The target is a MEKHLA domain-containing protein.

Target sequence: MDAAMSLQPWQMPEIQDWTQILLDSYEQGLGRSLIPRNTDRLEEAEALFKVPFVVVSHNGAADPLLNYGNQTALDLWELEWSQFCGLPSRLTAEPDQRETRSQMLSDALAKGYIDNYSGIRISSQGRRFRIDRATIWTLRQPDGQPCGQAATFTEWYFLD

Starting binder sequence: MRRRSFFSAAEIRRMAARLKEYFGIDDLEALFEFARDRFEGAEDEEELEEAYEFQIRALNAFALENDVSLRDYVAARDVITEAYEEVLERMRQ

The predicted pose of the binder on its target:
Amino acid sequence: MDAAMSLQPWQMPEIQDWTQILLDSYEQGLGRSLIPRNTDRLEEAEALFKVPFVVVSHNGAADPLLNYGNQTALDLWELEWSQFCGLPSRLTAEPDQRETRSQMLSDALAKGYIDNYSGIRISSQGRRFRIDRATIWTLRQPDGQPCGQAATFTEWYFLD
Amino acid sequence: MRRRSFFSAAEIRRMAARLKEYFGIDDLEALFEFARDRFEGAEDEEELEEAYEFQIRALNAFALENDVSLRDYVAARDVITEAYEEVLERMRQ
């Protein structure tokens, strides 16, 4: 690691590439844009990272690992980017919610998206919160191959 | 042959179960001590990196099999990663 080169996630070329997948797949699946679109990949990556709503994604591995969380997501889960990326995504749900989450993610894969997910999550510090309406969409490479899933939501509330 | 360094989810879970049963690794502390011993025994960076990748996959399988909290998982991963980085730094000097 080079401490003198502390880049923001959205300044990394690979994250800019992933941002295009996030945004393009959302448009393909839902028929509308998640954020305003333009031709500047850096501006889009910064904009998505800084929106005041949560955006997270995981890869398409058999046990998916988180590979993106914007600043709002990092704040909500109380994690740094380096801690967030690489987490098994299943661990972000309470144990008794994990099967329901798995079924809804499977449904989203089959349909391309769902927009009515609700569930309880726990931050890294043990703070429980409820998400009432999340959109989950399938991520696809330009050639159409599935490569993960993403979720976005604008409202949550803590259960303390 | 193992250049992809990818084990299936089922393979990782079986490895975690064997670690628990065979080596007495019942909790995250024991998993960390096992990981540190393996890192210190690595002879070069390639072997060290393979040990690290194995230990992270084992931690993931252990965490999923045992419903480990997110807090405990992150703490364990950070400690394992710090141990790996310490050994890597020594090798590069």

All structures and outcomes here are computed, and none has been measured in an experiment.

The binder's Gln55, in helix 3, makes no steady contact with the target. Does mutating it to Met loosen the binder's hold?

Prediction: No, the hold is about the same. Met55 also finds no lasting partner, which probably explains why the swap matters so little. The starting binder remains the best design so far.

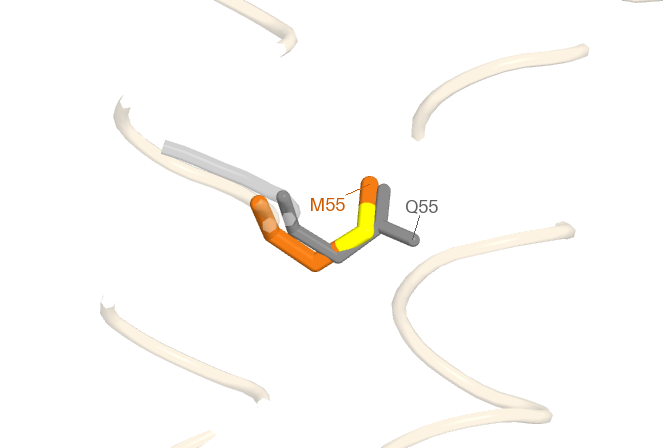
Gln55 to Met, with no target residue near enough to draw; close-ups show the old side chain in gray, the new in orange and target residues in blue. Each close-up shows one of several predicted models, with close polar atoms joined by dashes; the description keeps to bonds found in a majority of the models.

In helix 4, the binder's Leu70 rests against the target's Leu87 and Ser124. Does Leu70 to Phe make the binder stick better?

Prediction: No, it makes binding worse. The model cannot place this binder reliably, so its contacts are uncertain. The larger, rigid ring may fit poorly here, and Leu70 stays.

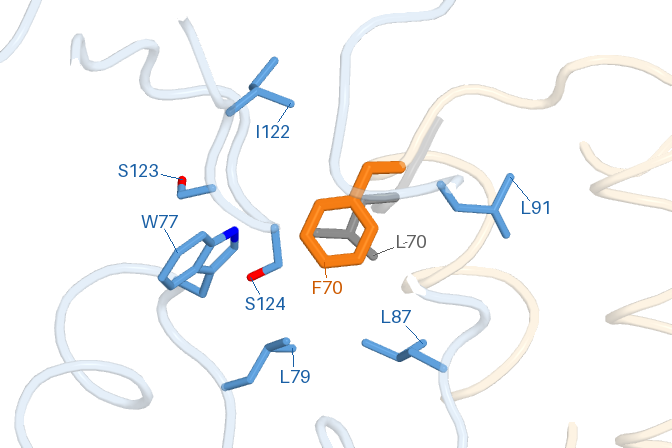
Leu70 to Phe, with the target's Trp77, Leu79, Leu87, Leu91 and Ile122 to Ser124.

Next door, the binder's Arg71 lies against the target's Gln125 and hydrogen-bonds to its backbone. Is Arg71 to Lys likely to make the binder stickier?

Prediction: Yes, likely stickier. Lys71 keeps the positive charge but gives up that bond, settling against the target's Ser124. The contacts do not readily explain the gain. This becomes the best design so far.

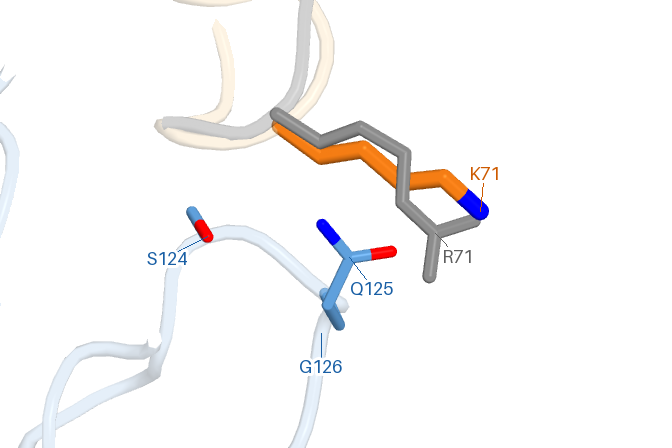
Arg71 to Lys, with the target's Ser124, Gln125 and Gly126.

Consider Phe7 to Asp, Ala9 to Val and Leu64 to Tyr together. The binder's Phe7 and Ala9 have no steady target contacts, while Leu64, in helix 3, meets the target's Asp63, Pro88, Arg90 and Leu91. Do these mutations reduce the hold?

Prediction: No, the hold becomes firmer. Tyr64 lies against the target's Asp63 and Arg90, and Asp7 and Val9 graze its Ala62. The binder's Phe6 gains contacts with the target's Asn59 to Ala61, though the binder's Ala63 leaves Leu91 and its Asp67 loses a salt bridge to Arg98. A ring may suit the flat, charged end of Arg90, but this design cannot separate the mutations. All three carry forward.

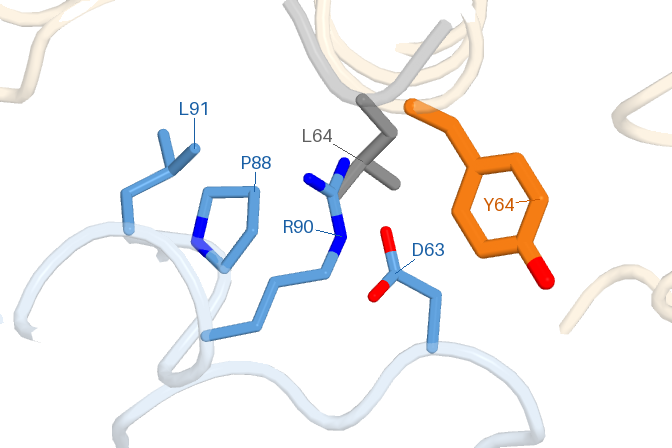
Leu64 to Tyr, with the target's Asp63, Pro88, Arg90 and Leu91.

The binder's Asp7 grazes the target's Ala62, its Asn60 sits against Pro88, and its Asp78 hydrogen-bonds to Gln83. Would Asp7 to His, Asn60 to Asp and Asp78 to Phe improve binding?

Prediction: No, binding is far worse. His7 and Phe78 have no steady partners, and Asp60 only brushes the target's Pro88 and Arg90. The binder's Phe6 loses its new contacts, although Asp67 regains its salt bridge. Losing the bond to Gln83 may contribute, but no mutation can be singled out. None is kept.

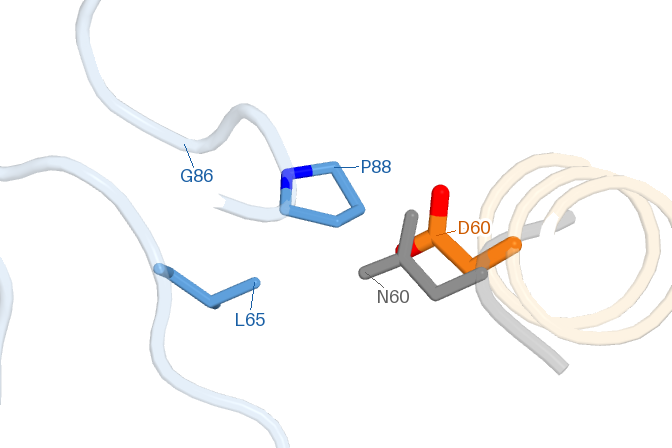
Asn60 to Asp, with the target's Leu65, Gly86 and Pro88.

Now take Ala63 to Tyr, Val68 to Glu and Arg77 to Gln. The binder's Ala63 has a backbone hydrogen bond with the target's Arg90, and its Val68 skims Leu91 and Arg98. Its Arg77 leans on Gln83 and hydrogen-bonds to the backbone of Ser82, Gln83, Cys85 and Gly86. Is this design likely to be stickier?

Prediction: No, likely less sticky. The binder's Gln77 only grazes Gln83 and Leu87, Tyr63 skims Arg90, and Tyr64 and Leu70 lose contact with Arg90 and Ser123 respectively. Glu68's backbone bond to the target's Arg98 and the restored Asp67 salt bridge do not compensate. Arginine can reach several backbone carbonyls at once, so its loss is a plausible, unisolated cause. These mutations are dropped.

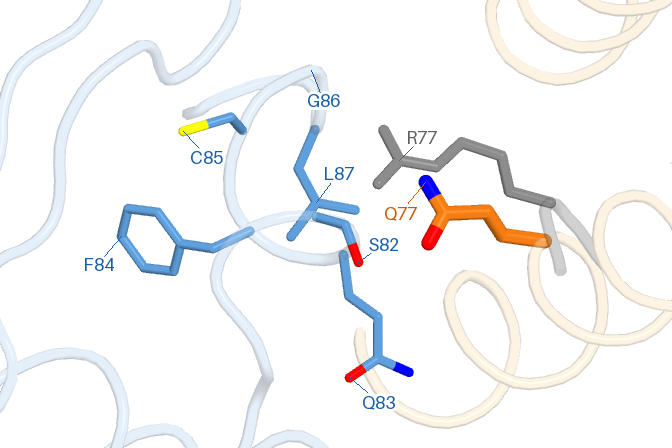
Arg77 to Gln, with the target's Ser82 to Leu87.

Along helix 4, the binder's Lys71 lightly touches the target's Ser124, Tyr73 covers Leu87, Pro88 and Leu91, and Val74 meets Leu79 and Leu87. Do Lys71 to His, Tyr73 to Ile and Val74 to Phe weaken the hold?

Prediction: Yes, the hold is greatly reduced, and no dependable bound structure emerges. Reshaping three neighbors may spoil the fit to this hydrophobic patch, though their separate effects are unknown. The best design so far stands.

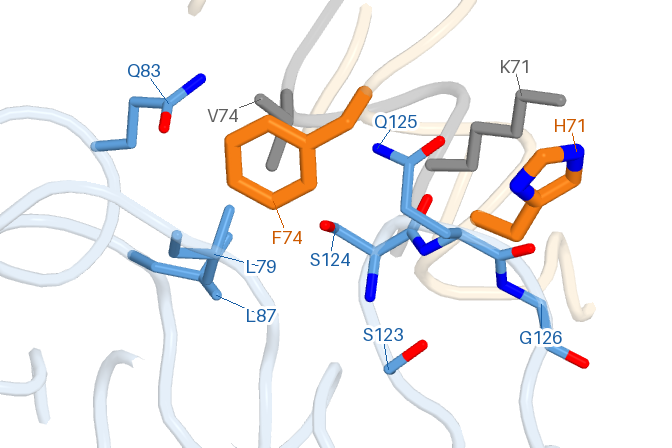
Val74 to Phe and Lys71 to His, with the target's Leu79, Gln83, Leu87 and Ser123 to Gly126.

The binder's Ser5, Ala10 and Phe54 all lack steady target contacts. Do Ser5 to Ala, Ala10 to Glu and Phe54 to Tyr help it stick?

Prediction: Yes, binding improves. Ala5 brushes the target's Asn59, Ala61 and Leu65, while Glu10 and Tyr54 make no lasting contact. The binder's Phe6 trades its earlier packing for a backbone-to-backbone hydrogen bond with Ala62, and its Ile12 reaches the target's Asp63. The N-terminal segment may be better seated, though the responsible mutation is unclear. All three join the best design so far.

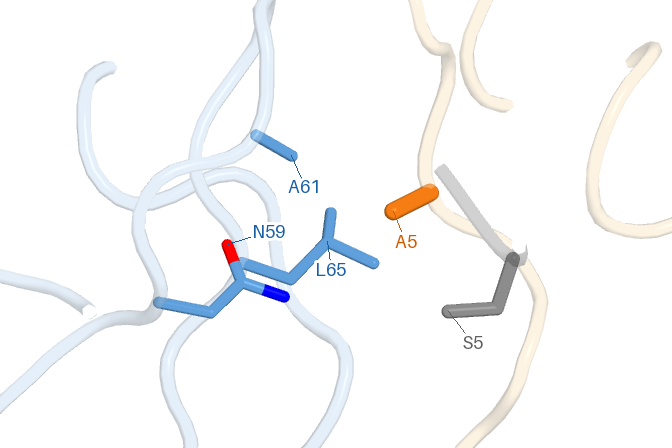
Ser5 to Ala, with the old binder overlaid on the new pose and the target's Asn59, Ala61 and Leu65.

The binder's Tyr64 lies against the target's Asp63 and Arg90. Is reverting Tyr64 to Leu likely to make the binder stickier?

Prediction: No, likely much less sticky. Leu64 keeps both partners and adds Pro88 and a backbone bond with Arg90, while the binder's Ala63 loses its own bond there. This lone mutation shows that Tyr64 matters, perhaps because a flat ring suits Arg90 better than a branched chain does. Tyr64 stays.

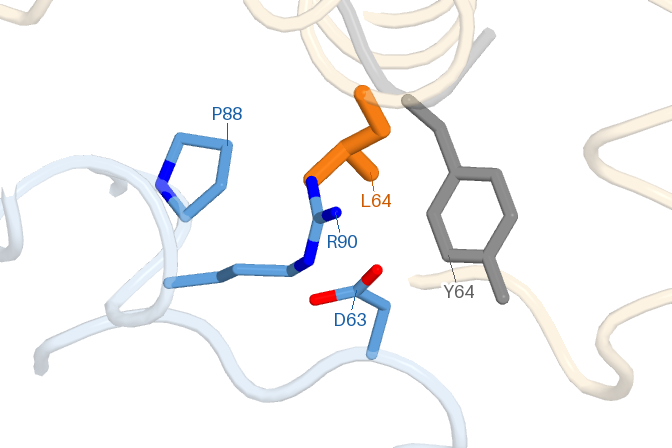
Tyr64 to Leu, with the target's Asp63, Pro88 and Arg90.

The binder's Met1 contacts the target's Asn67, its Ala63 has the backbone bond with Arg90, and its Tyr64 meets Asp63 and Arg90. Do Met1 to Ile, Ala63 to Gln and Tyr64 to Asp loosen the hold?

Prediction: Yes, severely. Ile1 only skims the target's Ile15 and Asn67. Gln63 hydrogen-bonds to Arg90 and touches Leu91, and Asp64 forms a salt bridge with Arg90, but the binder's Phe6 and Val68 lose their backbone bonds with Ala62 and Arg98. Charge pairing may be no substitute for the ring, although the other mutations could share the blame. All are discarded.

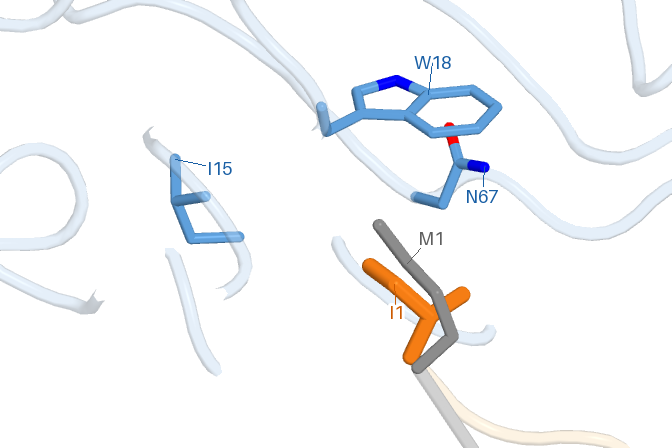
Met1 to Ile, with the target's Ile15, Trp18 and Asn67.

Does Tyr64 to Phe, which removes only the hydroxyl from the binder's ring beside the target's Asp63 and Arg90, improve binding?

Prediction: No, binding stays roughly where it was. Phe64 keeps both partners, though the binder's Ile12 and Val68 lose their links to Asp63 and Arg98. The ring, then, seems to be what counts. The best design so far retains Tyr64.

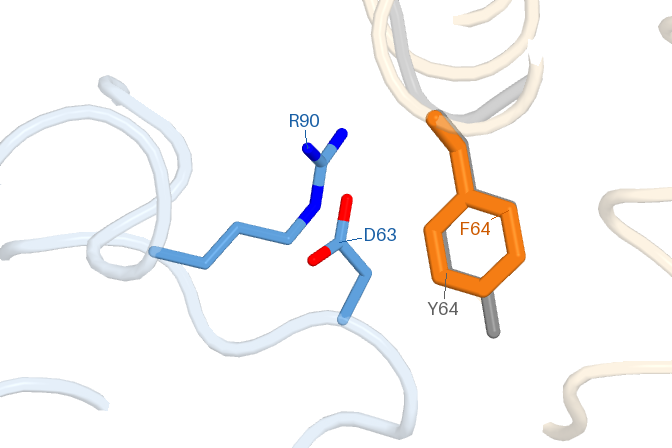
Tyr64 to Phe, with the target's Asp63 and Arg90.

The binder's Leu70 now nestles among the target's Leu87, Leu91, Ser123 and Ser124. In this setting, is Leu70 to Phe likely to add stickiness?

Prediction: No, the binder is likely less sticky. Phe70 keeps those neighbors and adds the target's Trp77, Leu79, Thr92 and Ile122, while the binder's Val68 loses its bond with Arg98. Touching more need not mean fitting better, and both attempts suggest that the ring is too bulky. Leu70 remains.

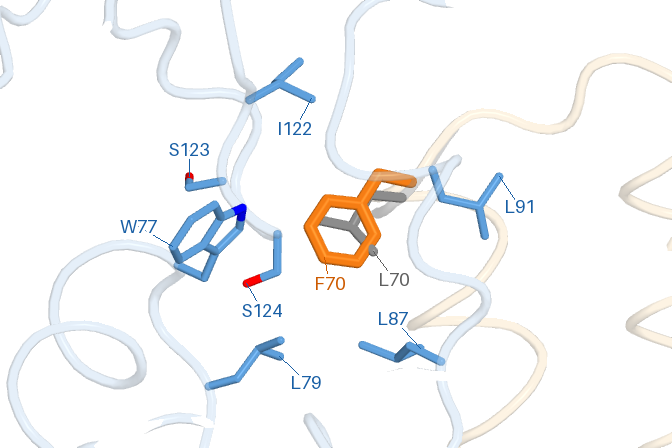
Leu70 to Phe, with the target's Trp77, Leu79, Leu87, Leu91 and Ile122 to Ser124.

The binder's Tyr73 spans the target's Leu87, Pro88 and Leu91. Does Tyr73 to Asp reduce the hold?

Prediction: Yes, sharply. Asp73 reaches only Leu91. The binder's Val74 and Arg77 gain contact with Leu87, but Leu70 loses it, and Arg77 loses its bonds to the backbone of Ser82 and Gln83. A short, charged side chain probably covers this nonpolar surface poorly and unsettles its neighbors. Tyr73 is kept.

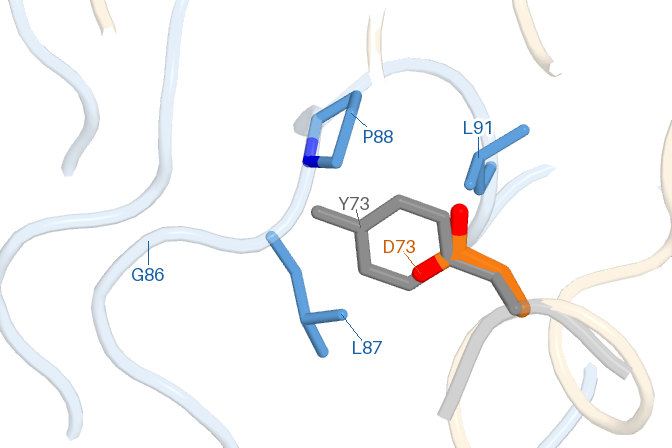
Tyr73 to Asp, with the target's Gly86, Leu87, Pro88 and Leu91.

The binder's Ala5 just brushes the target's Asn59, Ala61 and Leu65. Does changing Ala5 back to Ser make it stick better?

Prediction: No, binding is about the same. Ser5 hydrogen-bonds to Asn59, while the binder's Ile12 leaves the target's Asp63. Either small residue seems acceptable, so Ala5 alone is unlikely to explain the earlier gain. It nevertheless stays.

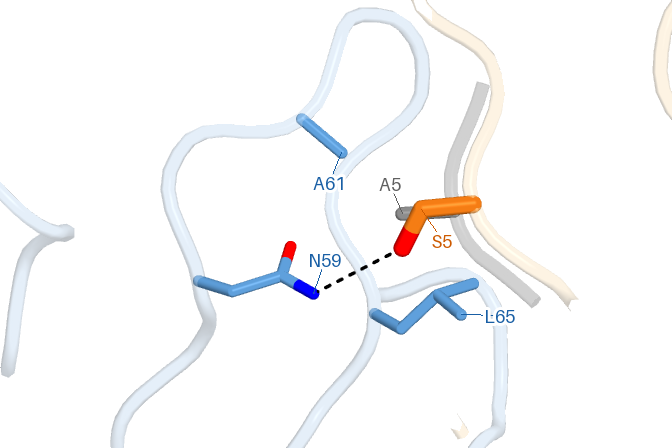
Ala5 to Ser, with the target's Asn59, Ala61 and Leu65.

In the same loop, the binder's Arg4 makes slight contact with the target's Leu65. Is Arg4 to Gly likely to make the binder stickier?

Prediction: Yes, likely stickier. Gly4 also just skims Leu65, and the binder's Ile12 loses contact with the target's Asp63, so the contacts offer no explanation. Added flexibility or one less charge may help the loop settle. Gly4 is kept.

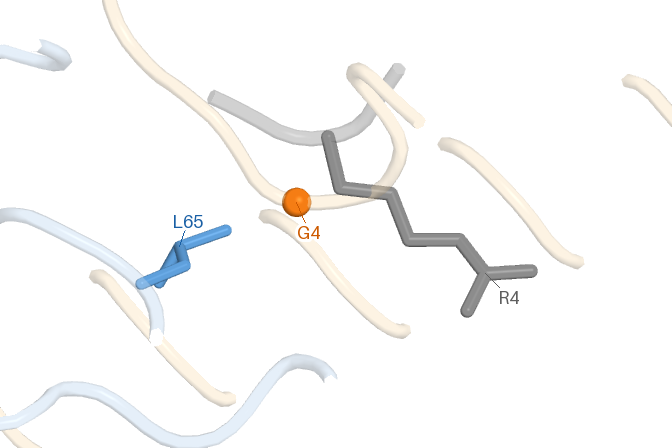
Arg4 to Gly, with the target's Leu65.

That design is the best overall, with a confidently modelled interface and far better predicted binding than the start. It carries Arg4 to Gly, Ser5 to Ala, Phe7 to Asp, Ala9 to Val, Ala10 to Glu, Phe54 to Tyr, Leu64 to Tyr and Arg71 to Lys.

Final binder sequence: MRRGAFDSVEEIRRMAARLKEYFGIDDLEALFEFARDRFEGAEDEEELEEAYEYQIRALNAFAYENDVSLKDYVAARDVITEAYEEVLERMRQ

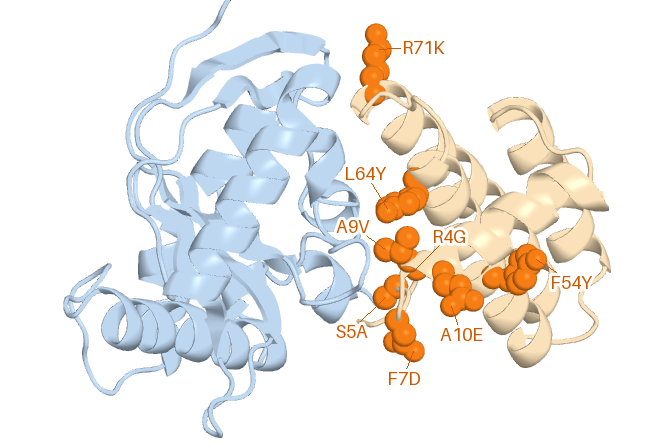
The final complex, with the target in pale blue, the binder in pale orange and side chains that differ from the start as orange spheres.

So what does this target want? The predictions favor a binder whose helix 4 covers the hydrophobic patch around the target's Leu79, Leu87, Pro88 and Leu91, using Leu at 70, a broad ring such as Tyr at 73 and, less certainly, a compact Val at 74. They favor an aromatic residue, Tyr or Phe, at binder position 64 against the target's Asp63 and Arg90, Lys over Arg at 71, and Gly over Arg at 4.

In the model, the binder's Arg77 grips the backbone of the target's Ser82, Gln83 and Cys85, its Asp78 bonds to Gln83, and its Phe6 and Ala63 make backbone bonds with Ala62 and Arg90. These look worth preserving, though none was tested alone. The predictions argue against Phe at 70, Asp at 73 and giving up the ring at 64, even when the replacement offers more contacts or a salt bridge.